Client: The target is the translation repressor RelE from Phyllobacteriaceae, possibly one domain of it. The site spans a helical face and a neighboring strand.

The target sequence is: MSWRVEFTLRAKKDIERLSTKDQRRILEFLSGRVSAHPDPKVLAKRLTATKEEAWRFRVGDYRIIVQFWDSRLVVLVVEIGNRREVYR

The starting nanobody is: QVQLQESGGGLVQAGGSLRLSCAASGRNFNIYSMGWFRQAPGKEREFVAAINWSGDSTKYVDSVKGRFTISRDNSKNTVYLEMNSLKPEDTAVYYCGAGLGDFERLGDVDNVDYWGQGTQVTVSS

Predicted complex (target, then binder):
Amino acid sequence: MSWRVEFTLRAKKDIERLSTKDQRRILEFLSGRVSAHPDPKVLAKRLTATKEEAWRFRVGDYRIIVQFWDSRLVVLVVEIGNRREVYR
Amino acid sequence: QVQLQESGGGLVQAGGSLRLSCAASGRNFNIYSMGWFRQAPGKEREFVAAINWSGDSTKYVDSVKGRFTISRDNSKNTVYLEMNSLKPEDTAVYYCGAGLGDFERLGDVDNVDYWGQGTQVTVSS
Repeated sequence: MSWRVEFTLRAKKDIERLSTKDQRRILEFLSGRVSAHPDPKVLAKRLTATKEEAWRFRVGDYRIIVQFWDSRLVVLVVEIGNRREVYR
Repeated sequence: QVQLQESGGGLVQAGGSLRLSCAASGRNFNIYSMGWFRQAPGKEREFVAAINWSGDSTKYVDSVKGRFTISRDNSKNTVYLEMNSLKPEDTAVYYCGAGLGDFERLGDVDNVDYWGQGTQVTVSS
């Protein structure tokens, strides 16, 4: 059983701003490990501070915020953010 | 992981039109940048056109601008090449290709991650 990965307009813009290397790293994670996993929620952390049912993956310095649409087997990517840059 | 199969090639008179299709199978077609390429006998495979994953940005080799249009339909897992005003020099095997990341990198054939099997286009004078 596999999951299809979909993106909001926000998430598409977030990816497009990244370097080619980081775009590939994130997209390979989503299309490989997440999409092929029978239960991708086990790879994610549920975000308890939101009213919407949202989950988070980590890939390198990035956090990937998603929703799982179980009935359609869709992982909807809502936004992608970088950890705060470390300043001295 | 995407498998690509082209169709729609054939024999056409100069000035004519053809529409090529590239059907993708496998997961997550919507994340790939897509391109069309061609290889004439005795020549190296060359870039023809590319389109980004959302379909809102395109790039063409100069020799086909104004004549060819690349498009995609992510709901059908398909990319298209509409070829108008065909010339004998457009005769080639046409390939579709897929890559992750910036679609402009597909201008270099070495950046293509997955290739189709090709479809022959022959333009007679």

Consultant: The structures and effects here all come from computer prediction, with nothing measured in a lab. Each chain is numbered sequentially.

Client: Binder Leu100 rests against target Arg24, Leu27 and Glu28, and binder Asp113 forms a salt bridge with that arginine. How do Leu100→Pro and Asp113→Trp change predicted affinity?

Consultant: It rises, making this mutant the baseline. The pose shifts: Pro100 only grazes the target, while Trp113 lies across target Thr20, Gln23, Arg24 and Leu27. That broad ring may compensate for the salt bridge, though neither mutation is isolated.

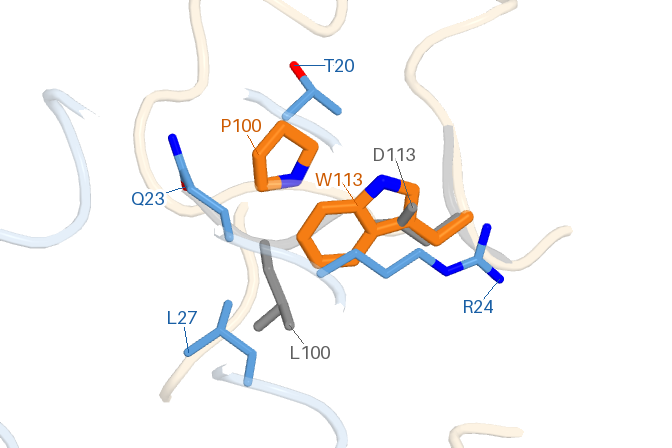
Asp113→Trp and Leu100→Pro in the new pose near target Thr20 and Arg24, with old side chains gray, new ones orange and target residues blue. These views use one predicted model apiece and draw its polar contacts as dashes; only those that persist from model to model count as bonds in the text.

Client: Binder Asn30 hydrogen-bonds to the target's Val5 backbone. Does Asn30→Gln compromise binding?

Consultant: No, it is a predicted improvement, and is carried forward. Gln30 keeps that bond and adds packing and a hydrogen bond with target Arg4, probably through its longer reach.

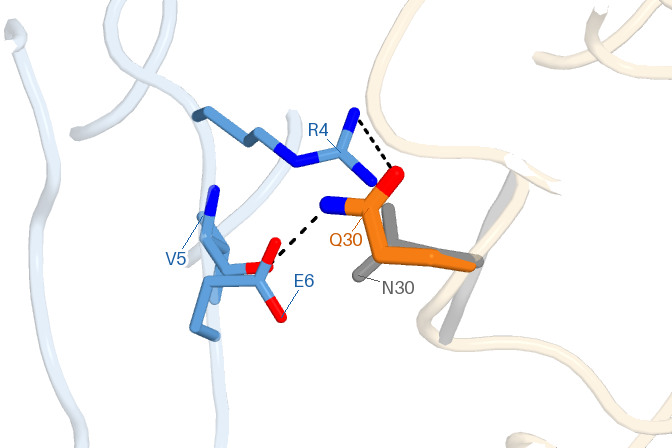
Asn30→Gln beside target Arg4, Val5 and Glu6.

Client: Binder Gln30 and Trp113 hold those contacts, and Gly101's backbone bonds to target Gln23. Following Gln30→Asn, Gly101→Phe and Trp113→Asp, how does binding compare?

Consultant: It is predicted to be far worse, so the baseline stays. No reliable pose emerges. Phenylalanine may crowd a loop that needs glycine, but the three effects are entangled.

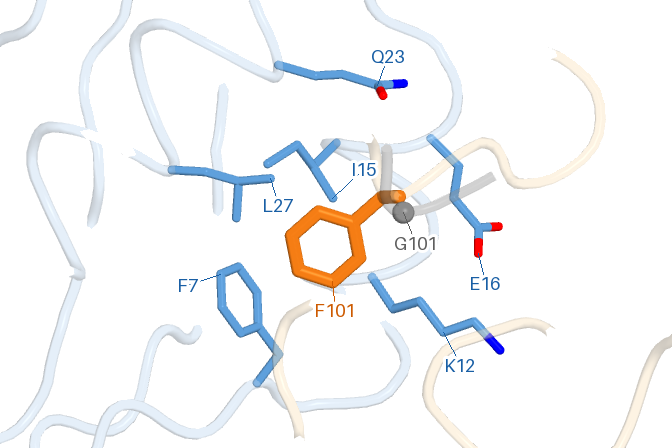
Gly101→Phe near target Ile15, Gln23 and Leu27.

Client: Binder Pro100 skims target Thr20 and Gln23, next to Gly101's backbone bond. What do Pro100→Ser and Gly101→Glu do to predicted affinity?

Consultant: It falls steeply, leaving no trustworthy placement. Proline restricts a backbone while glycine permits unusual turns, so replacing both may reshape this loop, CDR3.

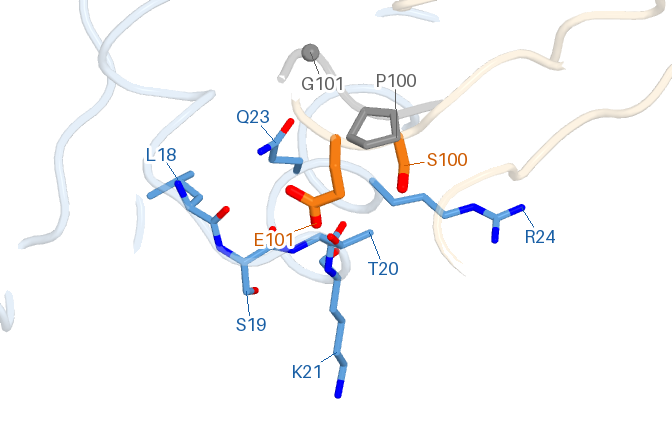
Gly101→Glu and Pro100→Ser, overlaid on the earlier pose near target Thr20 and Gln23.

Client: Binder Arg27 bonds to target Ser31, while binder Gly101 and Trp113 meet the helix around target Gln23. Do Arg27→Gln, Gly101→Asn and Trp113→Tyr compromise binding?

Consultant: Yes, severely, in the prediction. Gln27 makes only glancing contact, though Asn101 keeps the backbone bond. Tyr113 bonds to the target's Thr20 and Arg24 backbones but no longer covers its Gln23 or Leu27. These losses may outweigh the new bonds.

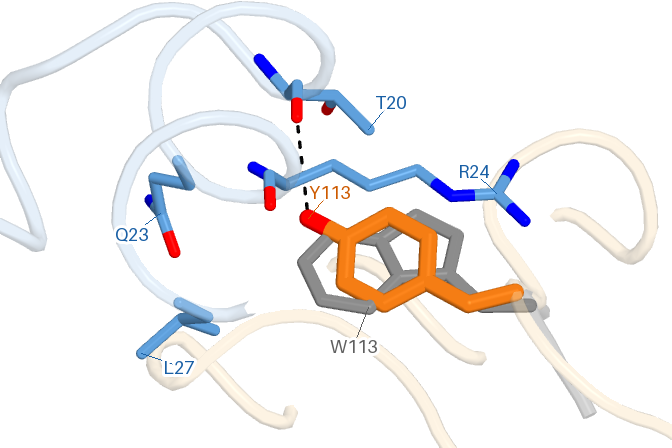
Trp113→Tyr beside target Thr20, Gln23, Arg24 and Leu27.

Client: Binder Asn28 bonds to the target's Val5 backbone, Ser31 and Ser35. Binder Ile31 sits against target Val5, Phe7 and Leu27, and binder Tyr32 brushes target Ser31. After Asn28→Leu, Ile31→Pro and Tyr32→Ile, how does the mutant compare?

Consultant: It is expected to bind far worse. Leu28 and Pro31 both contact target Phe7 and Leu27, and Ile32 grazes the latter, but Asn28's hydrogen bonds vanish. Hydrophobic contact seems a poor substitute, though proline could also distort the loop.

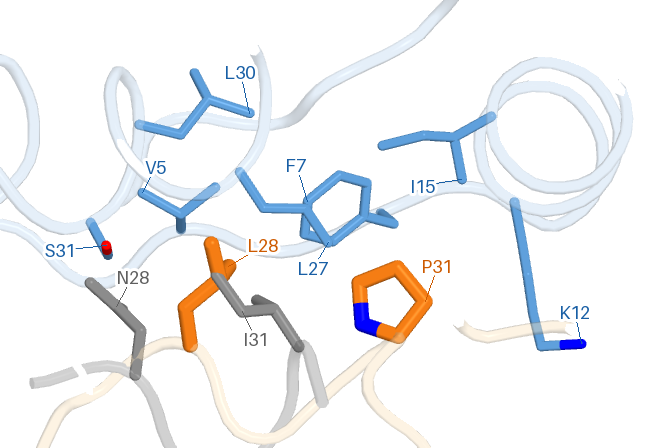
Asn28→Leu and Ile31→Pro near target Val5, Phe7, Leu27 and Ser31.

Client: Binder Gly99 has no stable contact, Gln30 reaches target Arg4, and binder Trp113 covers the helix. Describe the change in predicted affinity from Gln30→Asn, Gly99→Arg and Trp113→Asp.

Consultant: It rises, and all three enter the baseline. Arg99 bonds to the target's Thr20 backbone, Asn30 keeps only the bond to target Val5, and Asp113 regains its salt bridge despite like-charged target Glu28 nearby. Binder Asn52 and Trp53 gain contacts with target Glu16. The same two reversions fare badly alongside Gly101→Phe, suggesting that Arg99 helps, Phe101 hurts, or both.

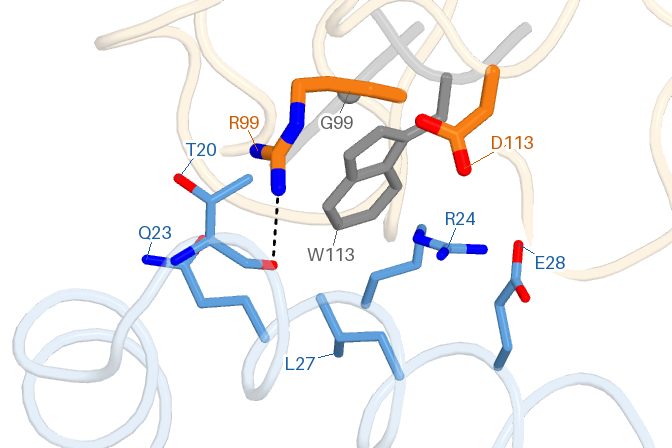
Trp113→Asp and Gly99→Arg near target Thr20, Arg24 and Glu28.

Client: Binder Pro100 now presses against target Arg24, Leu27 and Glu28, alongside Asp113's salt bridge. Do Pro100→Leu and Asp113→Asn compromise binding?

Consultant: Yes, predicted binding is far worse, with no dependable pose. Neutral asparagine cannot form the salt bridge, and leucine may loosen the loop.

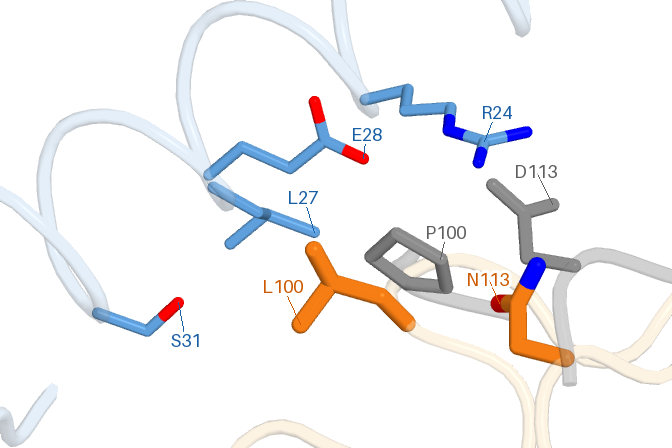
Pro100→Leu and Asp113→Asn near target Arg24, Leu27 and Glu28.

Client: Following Asp113→Trp alone, replacing that partner of target Arg24, how does binding compare?

Consultant: It is computed to be far worse, and the placement is uncertain. Tryptophan belongs to an earlier improvement, so context apparently matters. With binder Arg99 present, the loop may need the acid or lack room for the ring.

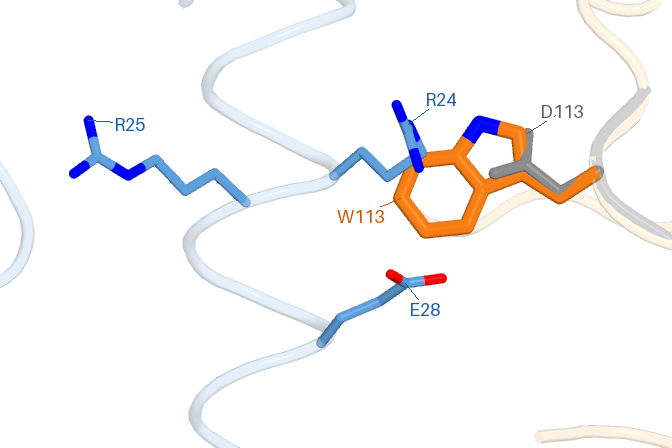
Asp113→Trp, overlaid on the earlier pose near target Arg24, Arg25 and Glu28.

Client: Binder Asn28 still links target Val5, Ser31 and Ser35. What happens to predicted affinity with Asn28→Ser?

Consultant: It falls sharply. Ser28 touches target Ser31 but makes none of the hydrogen bonds, probably being too short to bridge strand and helix.

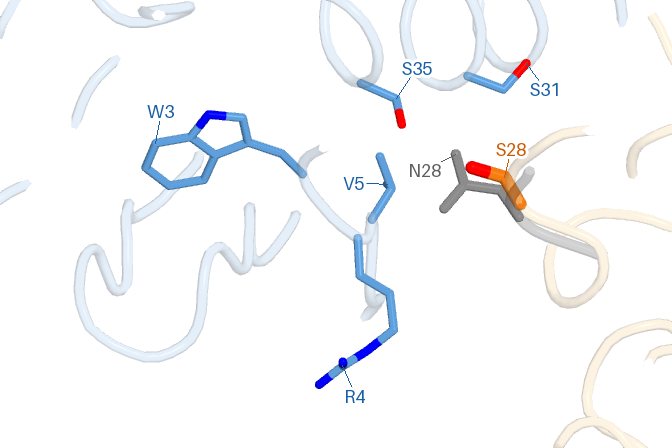
Asn28→Ser beside target Val5, Ser31 and Ser35.

Client: Binder Asn30 bonds to target Val5, and binder Tyr114 to target Glu28. Do Asn30→Ser and Tyr114→Arg compromise binding?

Consultant: Yes, the predicted loss is large, and no pose is convincing. Serine may fall short of the strand, or target Arg24 may repel the new arginine.

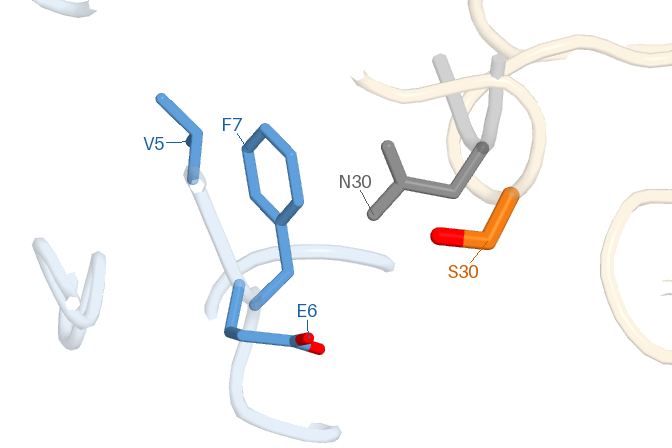
Asn30→Ser beside target Val5, Glu6 and Phe7.

Client: With only Asn30→Tyr, at that same contact with target Val5, how does the mutant compare?

Consultant: It is predicted to bind far worse. Tyr30 trades the bond for packing against target Val5 and Phe7. The pose shifts and binder Asn28 loses its bonds to target Val5 and Ser31, suggesting that the ring displaces the loop.

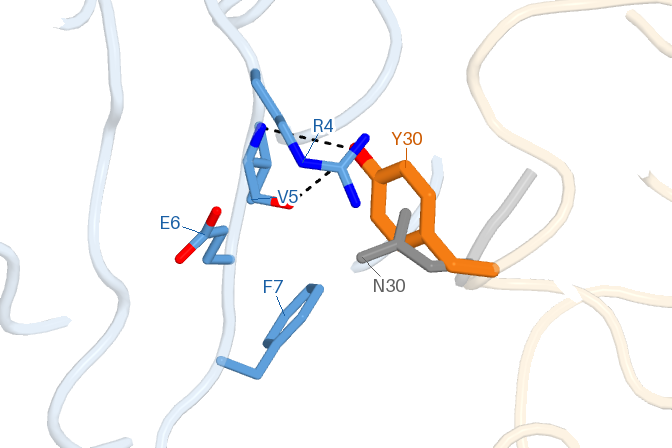
Asn30→Tyr beside target Arg4, Val5 and Phe7.

Client: Binder Asn52 and Trp53 bond to target Glu16, and the tryptophan also covers target Phe7, Lys12, Ile15 and Leu27. Binder Arg105 skims target Thr20. How do Asn52→Asp, Trp53→Tyr and Arg105→Asn affect predicted affinity?

Consultant: It drops greatly, without a reliable pose to explain why. Plausibly Asp52 repels target Glu16 and tyrosine fills the hydrophobic patch less fully.

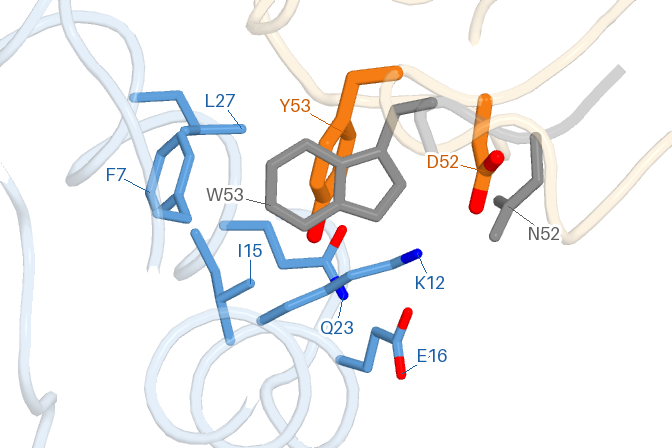
Trp53→Tyr and Asn52→Asp near target Phe7, Ile15 and Glu16.

Client: Binder Asp102 touches target Glu16 and bonds to target Gln23, while binder Pro100 and Asp113 engage target Arg24. Do Pro100→Lys, Asp102→Tyr and Asp113→Glu compromise binding?

Consultant: Yes, modelled binding is far weaker. Lys100 pairs with target Glu28, but Tyr102 loses the side-chain bond and Glu113 has no lasting contact. Binder Arg99 and Tyr114 also lose their bonds, so the new salt bridge apparently cannot repay the disruption.

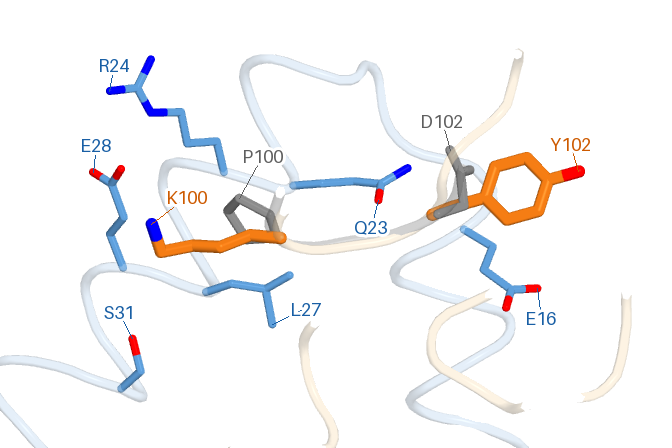
Pro100→Lys and Asp102→Tyr near target Glu16, Gln23 and Glu28.

Client: Following Asn28→Thr, at the link to target Val5, Ser31 and Ser35, how does binding compare?

Consultant: It is predicted to be far worse. Thr28 merely rests against target Ser31. Like serine and leucine, it lacks the amide that both donates and accepts hydrogen bonds, which this spot seems to require.

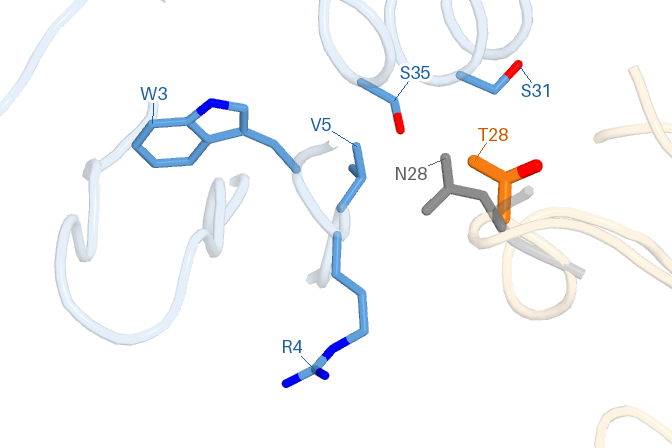
Asn28→Thr beside target Val5, Ser31 and Ser35.

Client: Binder Asn30 and Arg99 bond to the target backbone, and Trp53 covers the patch around target Phe7. Describe predicted affinity after Asn30→Arg, Trp53→Asp and Arg99→Tyr.

Consultant: It falls far below the baseline, with no credible pose. A small acid facing hydrophobic residues and target Glu16 is a likely problem, though any of the mutations could contribute.

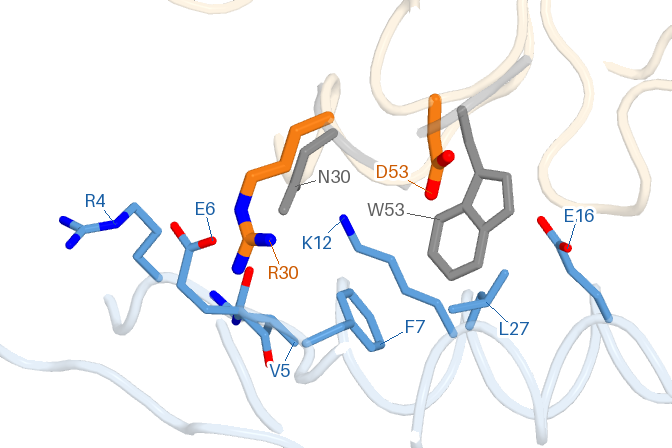
Trp53→Asp and Asn30→Arg, overlaid on the earlier pose near target Arg4, Phe7 and Glu16.

Client: Which design is best overall?

Consultant: The current baseline, which is predicted to bind far better than the start. Only Gly99→Arg and Leu100→Pro distinguish it, since positions 30 and 113 have reverted.

Its sequence is: QVQLQESGGGLVQAGGSLRLSCAASGRNFNIYSMGWFRQAPGKEREFVAAINWSGDSTKYVDSVKGRFTISRDNSKNTVYLEMNSLKPEDTAVYYCGARPGDFERLGDVDNVDYWGQGTQVTVSS

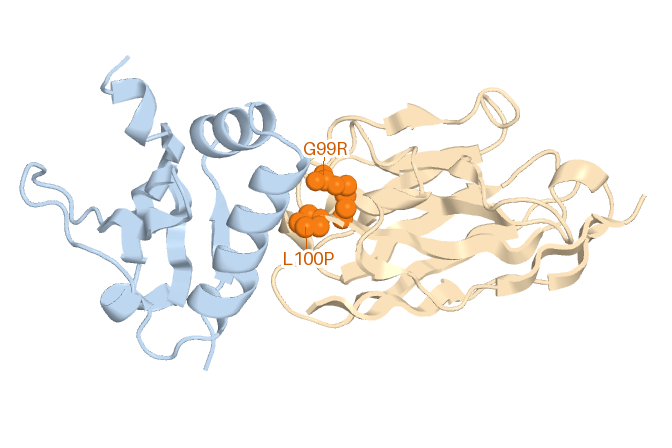
The final complex, with target pale blue, binder pale orange and the side chains from Gly99→Arg and Leu100→Pro as orange spheres.

Client: What does this target want from a binder?

Consultant: In CDR1, the predictions favor Asn28 bridging the target's strand and helix, an amide at 30 for its Val5 backbone, and hydrophobic Ile31 against its Phe7 and Leu27. In CDR2, they favor neutral Asn52 beside target Glu16 and Trp53's large ring over the hydrophobic patch. In CDR3, they favor Arg99, Pro100 and Gly101 along the helix, with Asp102, Asp113 and Tyr114 meeting target Gln23, Arg24 and Glu28 respectively.

Single mutations argue against serine or threonine at binder position 28, tyrosine at 30, and tryptophan at 113 in the Arg99 design. Preferences at other positions rest on contacts and combined mutations, so they are less certain.